Interviewer: Which surface does this 90-residue minibinder cover?

Designer: It covers two helical stretches and the neighbouring loops of an N-acetyltransferase domain-containing protein from Thermoactinomycetaceae, a hydrophobic patch with polar edges. Every structure and effect on binding here is a prediction, presumably a reasonable guess, rather than a measurement.

Interviewer: The target's sequence is: MFLIRRAQISDLYSVKRLLQQAKLNDQGIDQHLEHFFIVEQTDEEEETGLVVGAIGMEVYNPYGLLRSFVLARASWNGKVGIHLIKILLAYAEALKLFEVYLVAGDSISLFQLMGFEVIDYENLPDEISDSNHVKRCKEQKGTPMVYKCFTKRKH

The starting binder's sequence is: SRLEELLKAAKELKEDTEKKPEAVRHHVLAGILLQFIIAEVPELREEAERWQRELDEAWDAGDNKAAREMMLKILDNVIKRLEEEIKKSN

Modelled complex:
Amino acid sequence: MFLIRRAQISDLYSVKRLLQQAKLNDQGIDQHLEHFFIVEQTDEEEETGLVVGAIGMEVYNPYGLLRSFVLARASWNGKVGIHLIKILLAYAEALKLFEVYLVAGDSISLFQLMGFEVIDYENLPDEISDSNHVKRCKEQKGTPMVYKCFTKRKH
Amino acid sequence: SRLEELLKAAKELKEDTEKKPEAVRHHVLAGILLQFIIAEVPELREEAERWQRELDEAWDAGDNKAAREMMLKILDNVIKRLEEEIKKSN
Repeated sequence: MFLIRRAQISDLYSVKRLLQQAKLNDQGIDQHLEHFFIVEQTDEEEETGLVVGAIGMEVYNPYGLLRSFVLARASWNGKVGIHLIKILLAYAEALKLFEVYLVAGDSISLFQLMGFEVIDYENLPDEISDSNHVKRCKEQKGTPMVYKCFTKRKH
Repeated sequence: SRLEELLKAAKELKEDTEKKPEAVRHHVLAGILLQFIIAEVPELREEAERWQRELDEAWDAGDNKAAREMMLKILDNVIKRLEEEIKKSN
């Protein structure tokens, strides 16, 4: 079974390994790990505590930058994937962030189903656009998107 | 409509998979799409639950090419069924 929990410093190398195996950007993870969640495969008999997924956020108050959504083969499951994203967005709301940004390589419409909207790079906050992660995604011609933390603005 | 948004996402995922057949992340995204359908489209729930099991079984078999082919077949069925449901809504 799978457990989703906050990442701890002891998870750093496991998260980096997942990202490297998926050929994803693993730079700067140590600086942002406190805003990461991991998927732990729990098997009372064999594989207790195996890290099989991750999602993270870089926080530039009052904004978040979603990154590093990755699942290992053992956890390639639509339920795990959608829960991980929902948990990250709920975490952003708990931090009272106004918006969460990401840069999508493809599958834009799927992120739109989740509540993200396409925006131009020119409309990114300077803190987000100046990040190393966004600069790398821009070189790869990714599409920036924004999720507005609806309830935070109305409280 | 929400059905039209699901249809657009299914078509886009099929196209993305055809353009980048070696990108295995699309399998996870197909599963996420099926979970949206299961949660939001009662008319398709039982079919989508079956498709989710077929997708998972194909991936567990360990042949990435065969799993991708099954995923594309599932997406074709999703697209057809969503188009049918959209027509019923008009």

How do they meet?

Designer: The binder's first helix runs along target residues Asp106 to Leu113. Its second lays Val28, Leu29, Ile32 and Phe36 across the hydrophobic patch. Further along, binder Trp59 and Asn64 reach the target loop carrying Arg73 and Trp76.

Interviewer: The first candidate has glutamine in place of His26 and asparagine in place of Ile32, both in the binder's second helix. How does it fare?

Designer: It ranks far lower than the start, which remains the incumbent. Gln26 keeps the hydrogen bond to target Asp106. Ile32 nestles among target Phe69, Gly81, Ile82, Leu110 and Met114, whereas asparagine retains only Ile82 and Met114, hydrogen bonding to the Ile82 backbone. An amide probably suits this greasy site poorly, though either substitution could contribute.

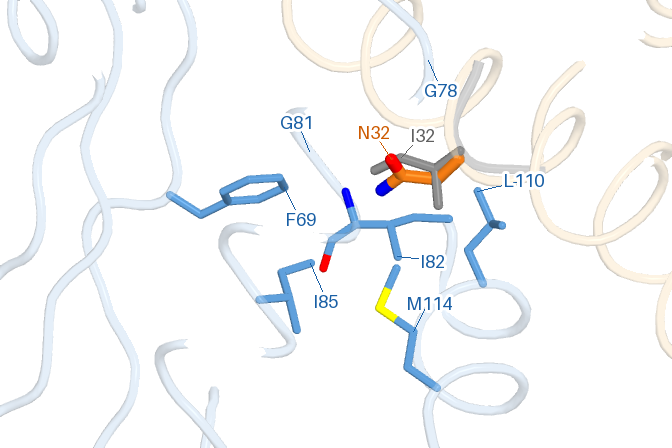
Asparagine (orange, new) in place of binder Ile32 (gray, old), with target residues in blue, including Phe69, Ile82, Leu110 and Met114. These views use one predicted model apiece and draw its polar contacts as dashes; the text goes by what most predictions agree on, which may be fewer bonds.

Interviewer: What about tyrosine in place of Lys8, in the first helix?

Designer: It ranks about level, so the incumbent stays. Lysine grazes target Ser109 and Gln112, while tyrosine rests against Ser109. Losses elsewhere, including binder Ala9's contact with target Leu113, may offset that gain.

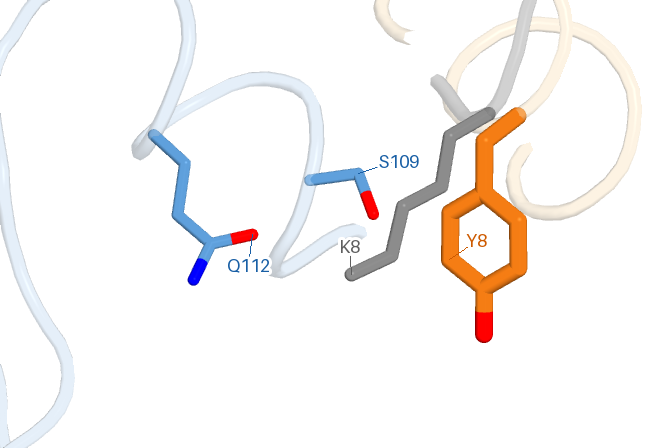
Tyrosine in place of binder Lys8, with target Ser109 and Gln112.

Interviewer: And glutamine in place of Val24 with asparagine in place of His27, in the second helix?

Designer: This candidate scores above the start and becomes the incumbent, carrying both substitutions forward. Gln24 lies against target Trp76 as valine does, and Asn27 joins it where histidine has no steady contact. Fuller coverage of the tryptophan ring may explain the gain, but neither substitution can be credited alone.

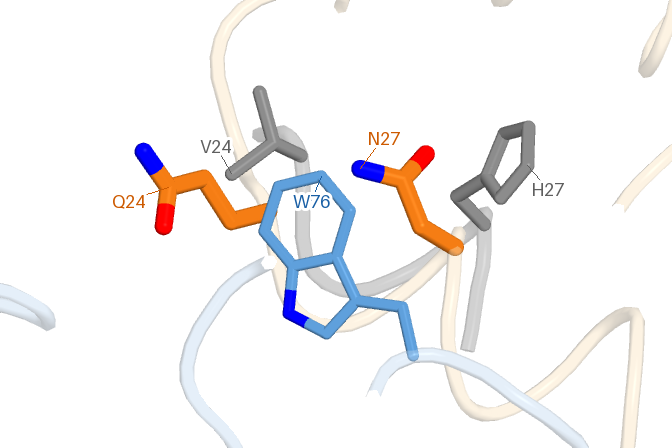
Glutamine in place of binder Val24 and asparagine in place of His27, with target Trp76.

Interviewer: What comes of asparagine in place of Glu12 and glutamate in place of Asp16, in the first helix?

Designer: The pair scores far below the incumbent. Glu12 hydrogen bonds to target Ser109 and to the backbone of Ile108 and Ser109, while the shorter, neutral asparagine hardly reaches them. Glu16 preserves aspartate's bonds to target Ser107, so position 12 is the likelier cause.

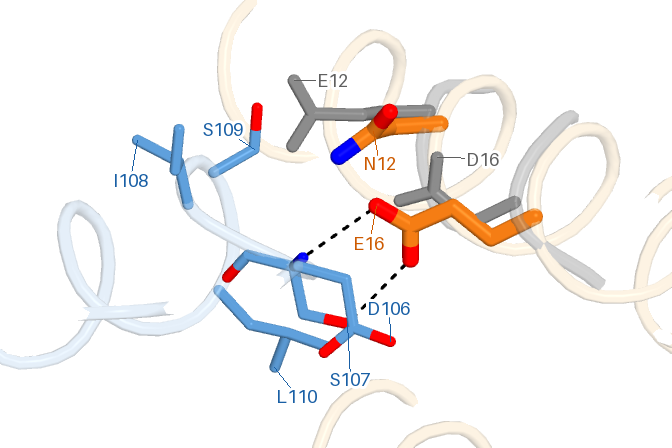
Asparagine in place of binder Glu12 and glutamate in place of Asp16, with target Asp106 through Leu110.

Interviewer: How about glutamine in place of Lys8 and lysine in place of Asp16?

Designer: That ranks far lower. Position 8 only brushes target Ser109 either way. Lys16 turns a close pairing of negative charges into a salt bridge with target Asp106, but gives up the hydrogen bonds to Ser107. Those bonds may matter more than matching the charge.

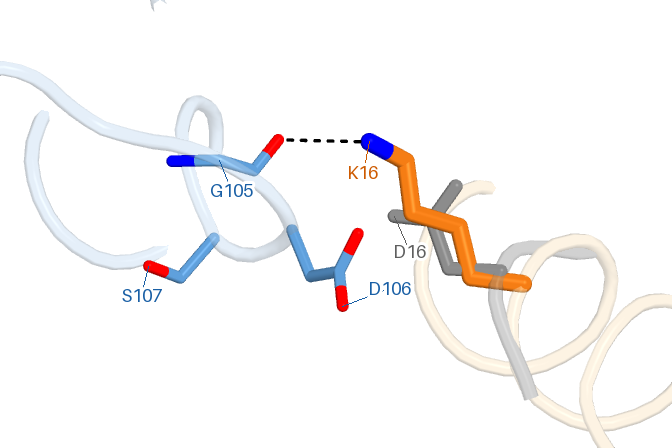
Lysine in place of binder Asp16, with target Gly105, Asp106 and Ser107.

Interviewer: What does phenylalanine in place of Ala9 do in the first helix?

Designer: It scores far below the incumbent. The ring touches the same target residues as alanine, Ser109, Leu110 and Leu113. New hydrogen bonds appear elsewhere, but binder Glu12 loses its bond to the target's Ile108 backbone. The bulk may disturb how the helix sits.

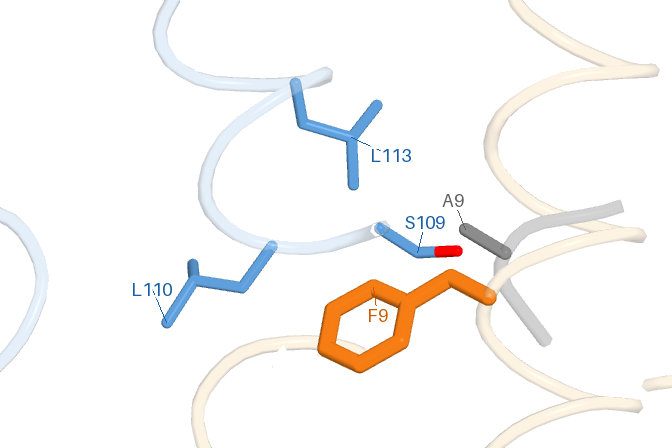
Phenylalanine in place of binder Ala9, with target Ser109, Leu110 and Leu113.

Interviewer: And arginine in place of Ala9, with methionine in place of Leu33 in the second helix?

Designer: This ranks far lower. Both original residues touch target Leu110, but the candidate cannot be placed reliably on the target, so its contacts are unknown. A long, charged side chain against leucines is one plausible problem.

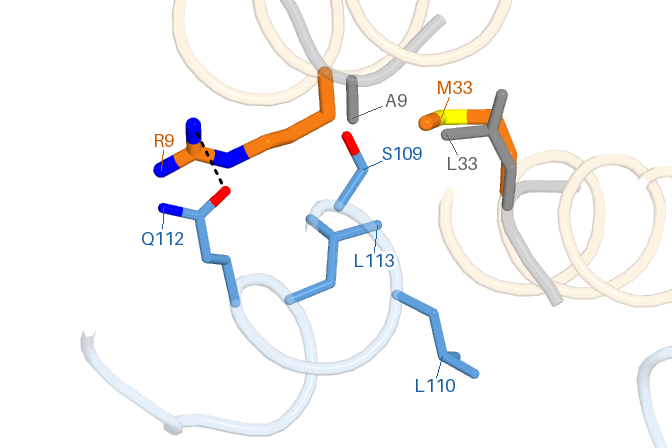
Arginine in place of binder Ala9 and methionine in place of Leu33, with target Ser109, Leu110, Gln112 and Leu113.

Interviewer: What about phenylalanine in place of Leu13, in the first helix, and proline in place of Gly62, in a loop?

Designer: Together they score far below the incumbent. Leu13 skims target Ser107, whereas phenylalanine presses on Leu110, and proline loses glycine's faint contact with target Arg73. The binder shifts, separating its Ala9 from target Leu113 and its Gln24 from Trp76. Either the larger ring or the stiffer loop could be responsible.

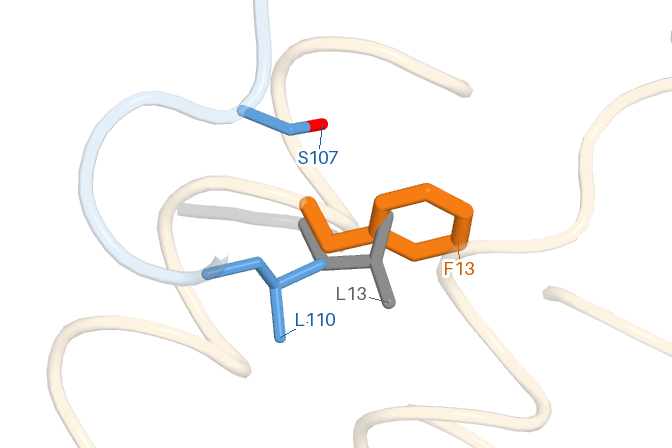
Phenylalanine in place of binder Leu13, with target Ser107 and Leu110.

Interviewer: Suppose the binder has aspartate in place of Glu12 and threonine in place of Leu29?

Designer: Then it ranks far lower. Thr29 keeps leucine's contact with target Leu110 and adds a hydrogen bond to Ser107. Asp12 still bonds to target Ser109 but misses the backbone of Ile108 and Ser109. This suggests that charge without reach is insufficient, although threonine may share the blame.

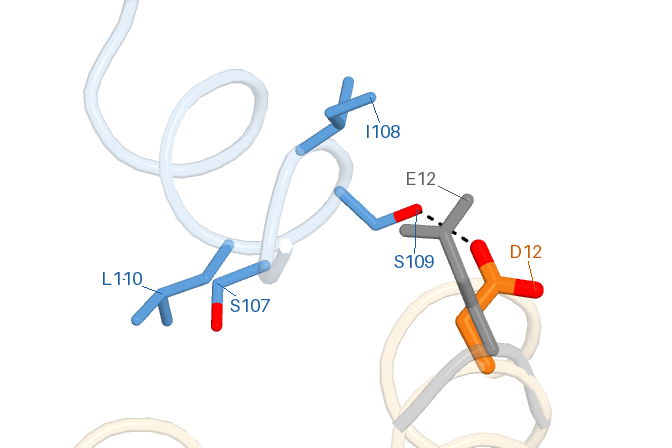
Aspartate in place of binder Glu12, with target Ser107 through Leu110.

Interviewer: And aspartate in place of Ala9, with glutamine in place of Asn64 in the fourth helix?

Designer: The candidate scores far below the incumbent. Its position is too uncertain to tell whether residue 64 still hydrogen bonds to target Arg73. Burying a carboxylate where Ala9 meets target Leu110 and Leu113 is probably costly, but no contacts confirm this.

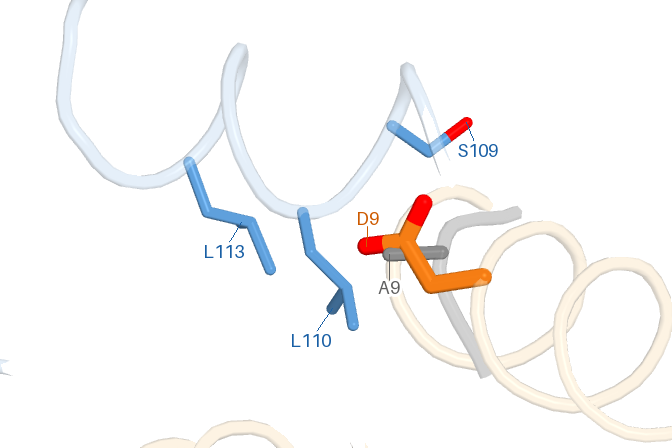
Aspartate in place of binder Ala9, with target Ser109, Leu110 and Leu113.

Interviewer: What happens with tyrosine in place of Leu29?

Designer: It ranks higher, and Tyr29 joins Gln24 and Asn27 in the new incumbent. Leucine meets only target Leu110, while tyrosine also reaches Phe69, Ser107 and Phe111. Its ring appears to fill room beside the target's aromatic residues, and its hydroxyl may suit the polar edge.

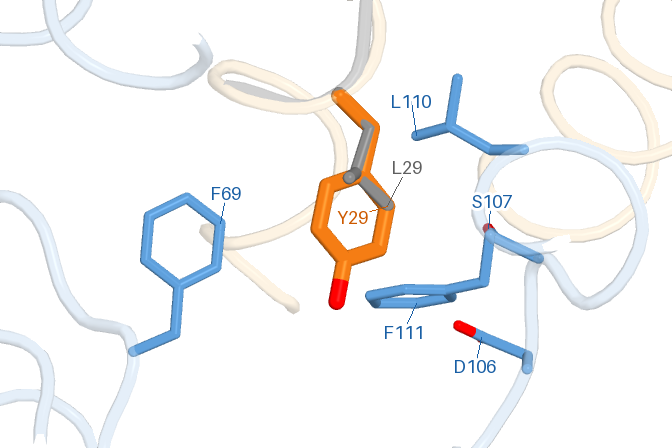
Tyrosine in place of binder Leu29, with target Phe69, Asp106, Ser107, Leu110 and Phe111.

Interviewer: How does histidine in place of Asp16 compare?

Designer: It scores below the new incumbent. Histidine stays against target Asp106 and bonds to its backbone, but aspartate's bonds to Ser107 disappear, and binder Tyr29 loses target Phe111. As with lysine, relieving the charge repulsion seems not to repay the lost bonds.

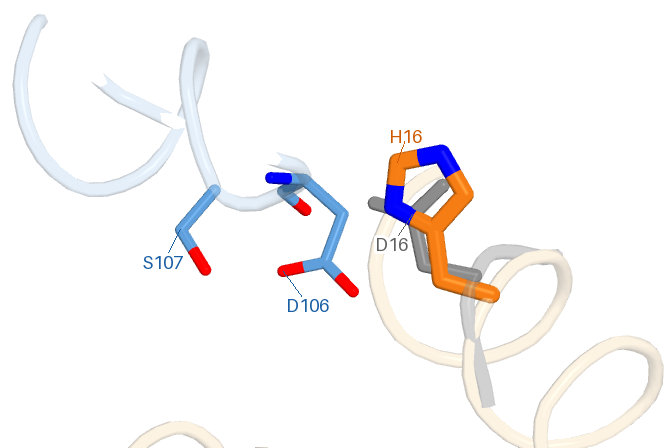
Histidine in place of binder Asp16, with target Asp106 and Ser107.

Interviewer: And tyrosine in place of Ala9 with asparagine in place of Asp16?

Designer: That ranks lower. Tyr9 adds target Leu110 to alanine's contacts in this incumbent, while Asn16 trades the Ser107 bonds for one to the target's Asp106 backbone. Binder Tyr29 also loses target Phe69. Crowding and altered bonding may both contribute, and the contacts leave unclear why the drop is milder than with Phe9.

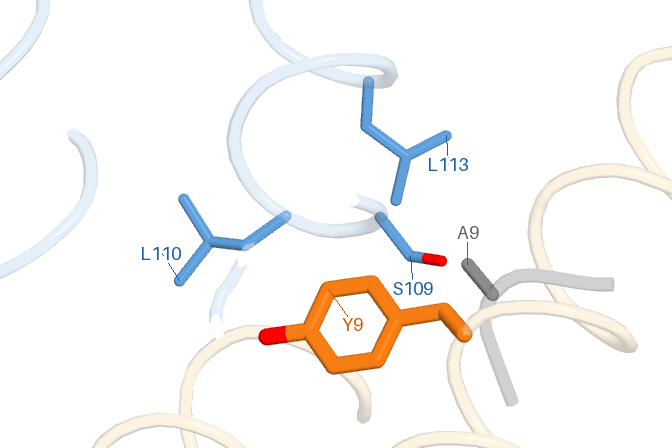
Tyrosine in place of binder Ala9, with target Ser109, Leu110 and Leu113.

Interviewer: What about glutamine in place of His26 on its own?

Designer: It scores below the incumbent. Both side chains hydrogen bond to target Asp106, but histidine also lies snugly against it. The flat ring apparently supplies a fit that the flexible amide lacks.

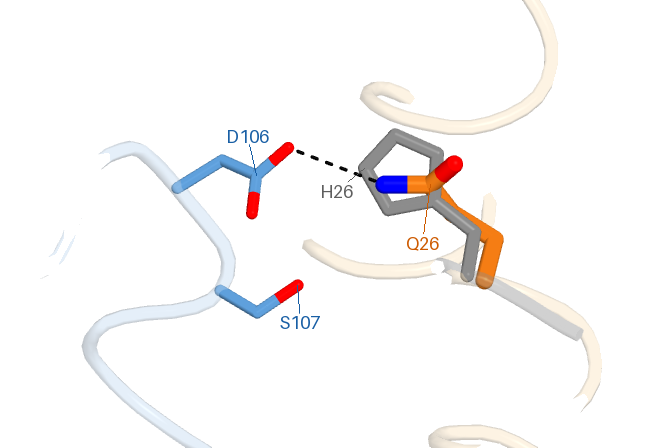
Glutamine in place of binder His26, with target Asp106 and Ser107.

Interviewer: How do valine in place of Arg2 and tyrosine in place of Asp16 fare, both in the first helix?

Designer: They rank far lower. Arg2 touches target Leu113 and bonds to its backbone, whereas valine makes no lasting contact. Tyr16 bonds to target Asp106 instead of Ser107, and binder His26 loses its hold on Asp106. Both ends of the helix may therefore suffer.

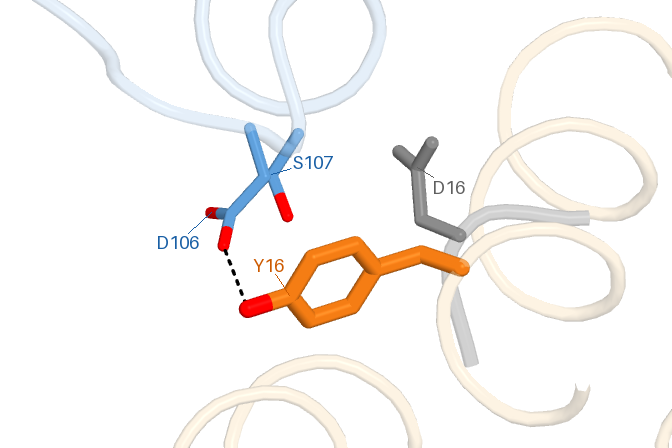
Tyrosine in place of binder Asp16, with target Asp106 and Ser107.

Interviewer: And serine in place of Leu6, in the same helix?

Designer: It scores about the same, and the incumbent stays. Leucine leans on target Leu113, which serine scarcely reaches. That contact may be dispensable, or gains such as a salt bridge from binder Lys20 to target Asp106 may compensate.

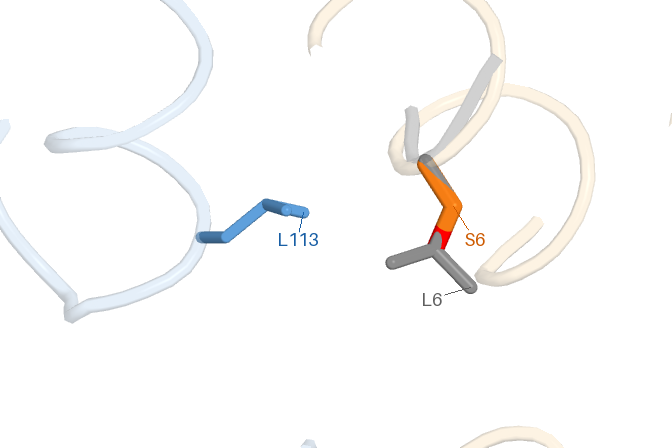
Serine in place of binder Leu6, with target Leu113.

Interviewer: What does tyrosine in place of Glu12 do?

Designer: It ranks far lower. The ring touches target Ser109 but makes none of glutamate's hydrogen bonds, and binder Asp16 loses its bonds to target Ser107 too. A carboxylate suits the exposed backbone amides at the start of a helix, which is probably glutamate's advantage here.

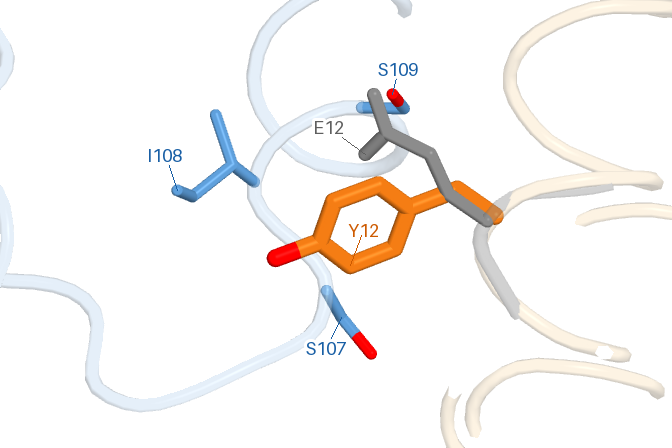
Tyrosine in place of binder Glu12, with target Ser107, Ile108 and Ser109.

Interviewer: Which design is best overall?

Designer: The one with glutamine in place of Val24, asparagine in place of His27 and tyrosine in place of Leu29. It ranks far higher than the start, and its interface is confidently predicted.

Its sequence is: SRLEELLKAAKELKEDTEKKPEAQRHNVYAGILLQFIIAEVPELREEAERWQRELDEAWDAGDNKAAREMMLKILDNVIKRLEEEIKKSN

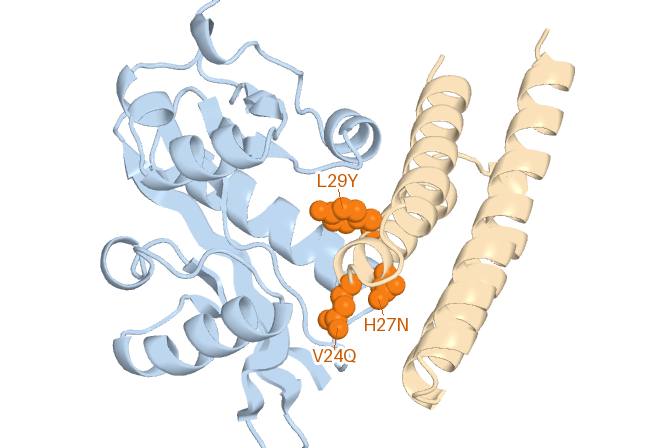
The final complex, with the target pale blue, the binder pale orange and side chains that differ from the start as orange spheres.

Interviewer: What does this target want from a binder?

Designer: The predictions favor a hydrophobic centre on the binder's second helix, with Ile32 and Phe36 against target Ile82 and Met114, and a tyrosine at 29 reaching target Phe69 and Phe111. They also favor the amide pair Gln24 and Asn27 beside target Trp76.

At the polar edge, they favor binder Glu12 for its reach to the backbone of target Ile108 and Ser109, binder Asp16 for its bonds to target Ser107 despite the nearby negative charge, and binder His26 against target Asp106. Binder position 9 fares best as a small alanine, while positions 6 and 8 show some tolerance.

The predictions argue against bulk or charge at 9, a shorter or neutral side chain at 12, trading away the hydrogen bonds at 16, and probably a polar residue at 32, though several of those lessons rest on paired substitutions.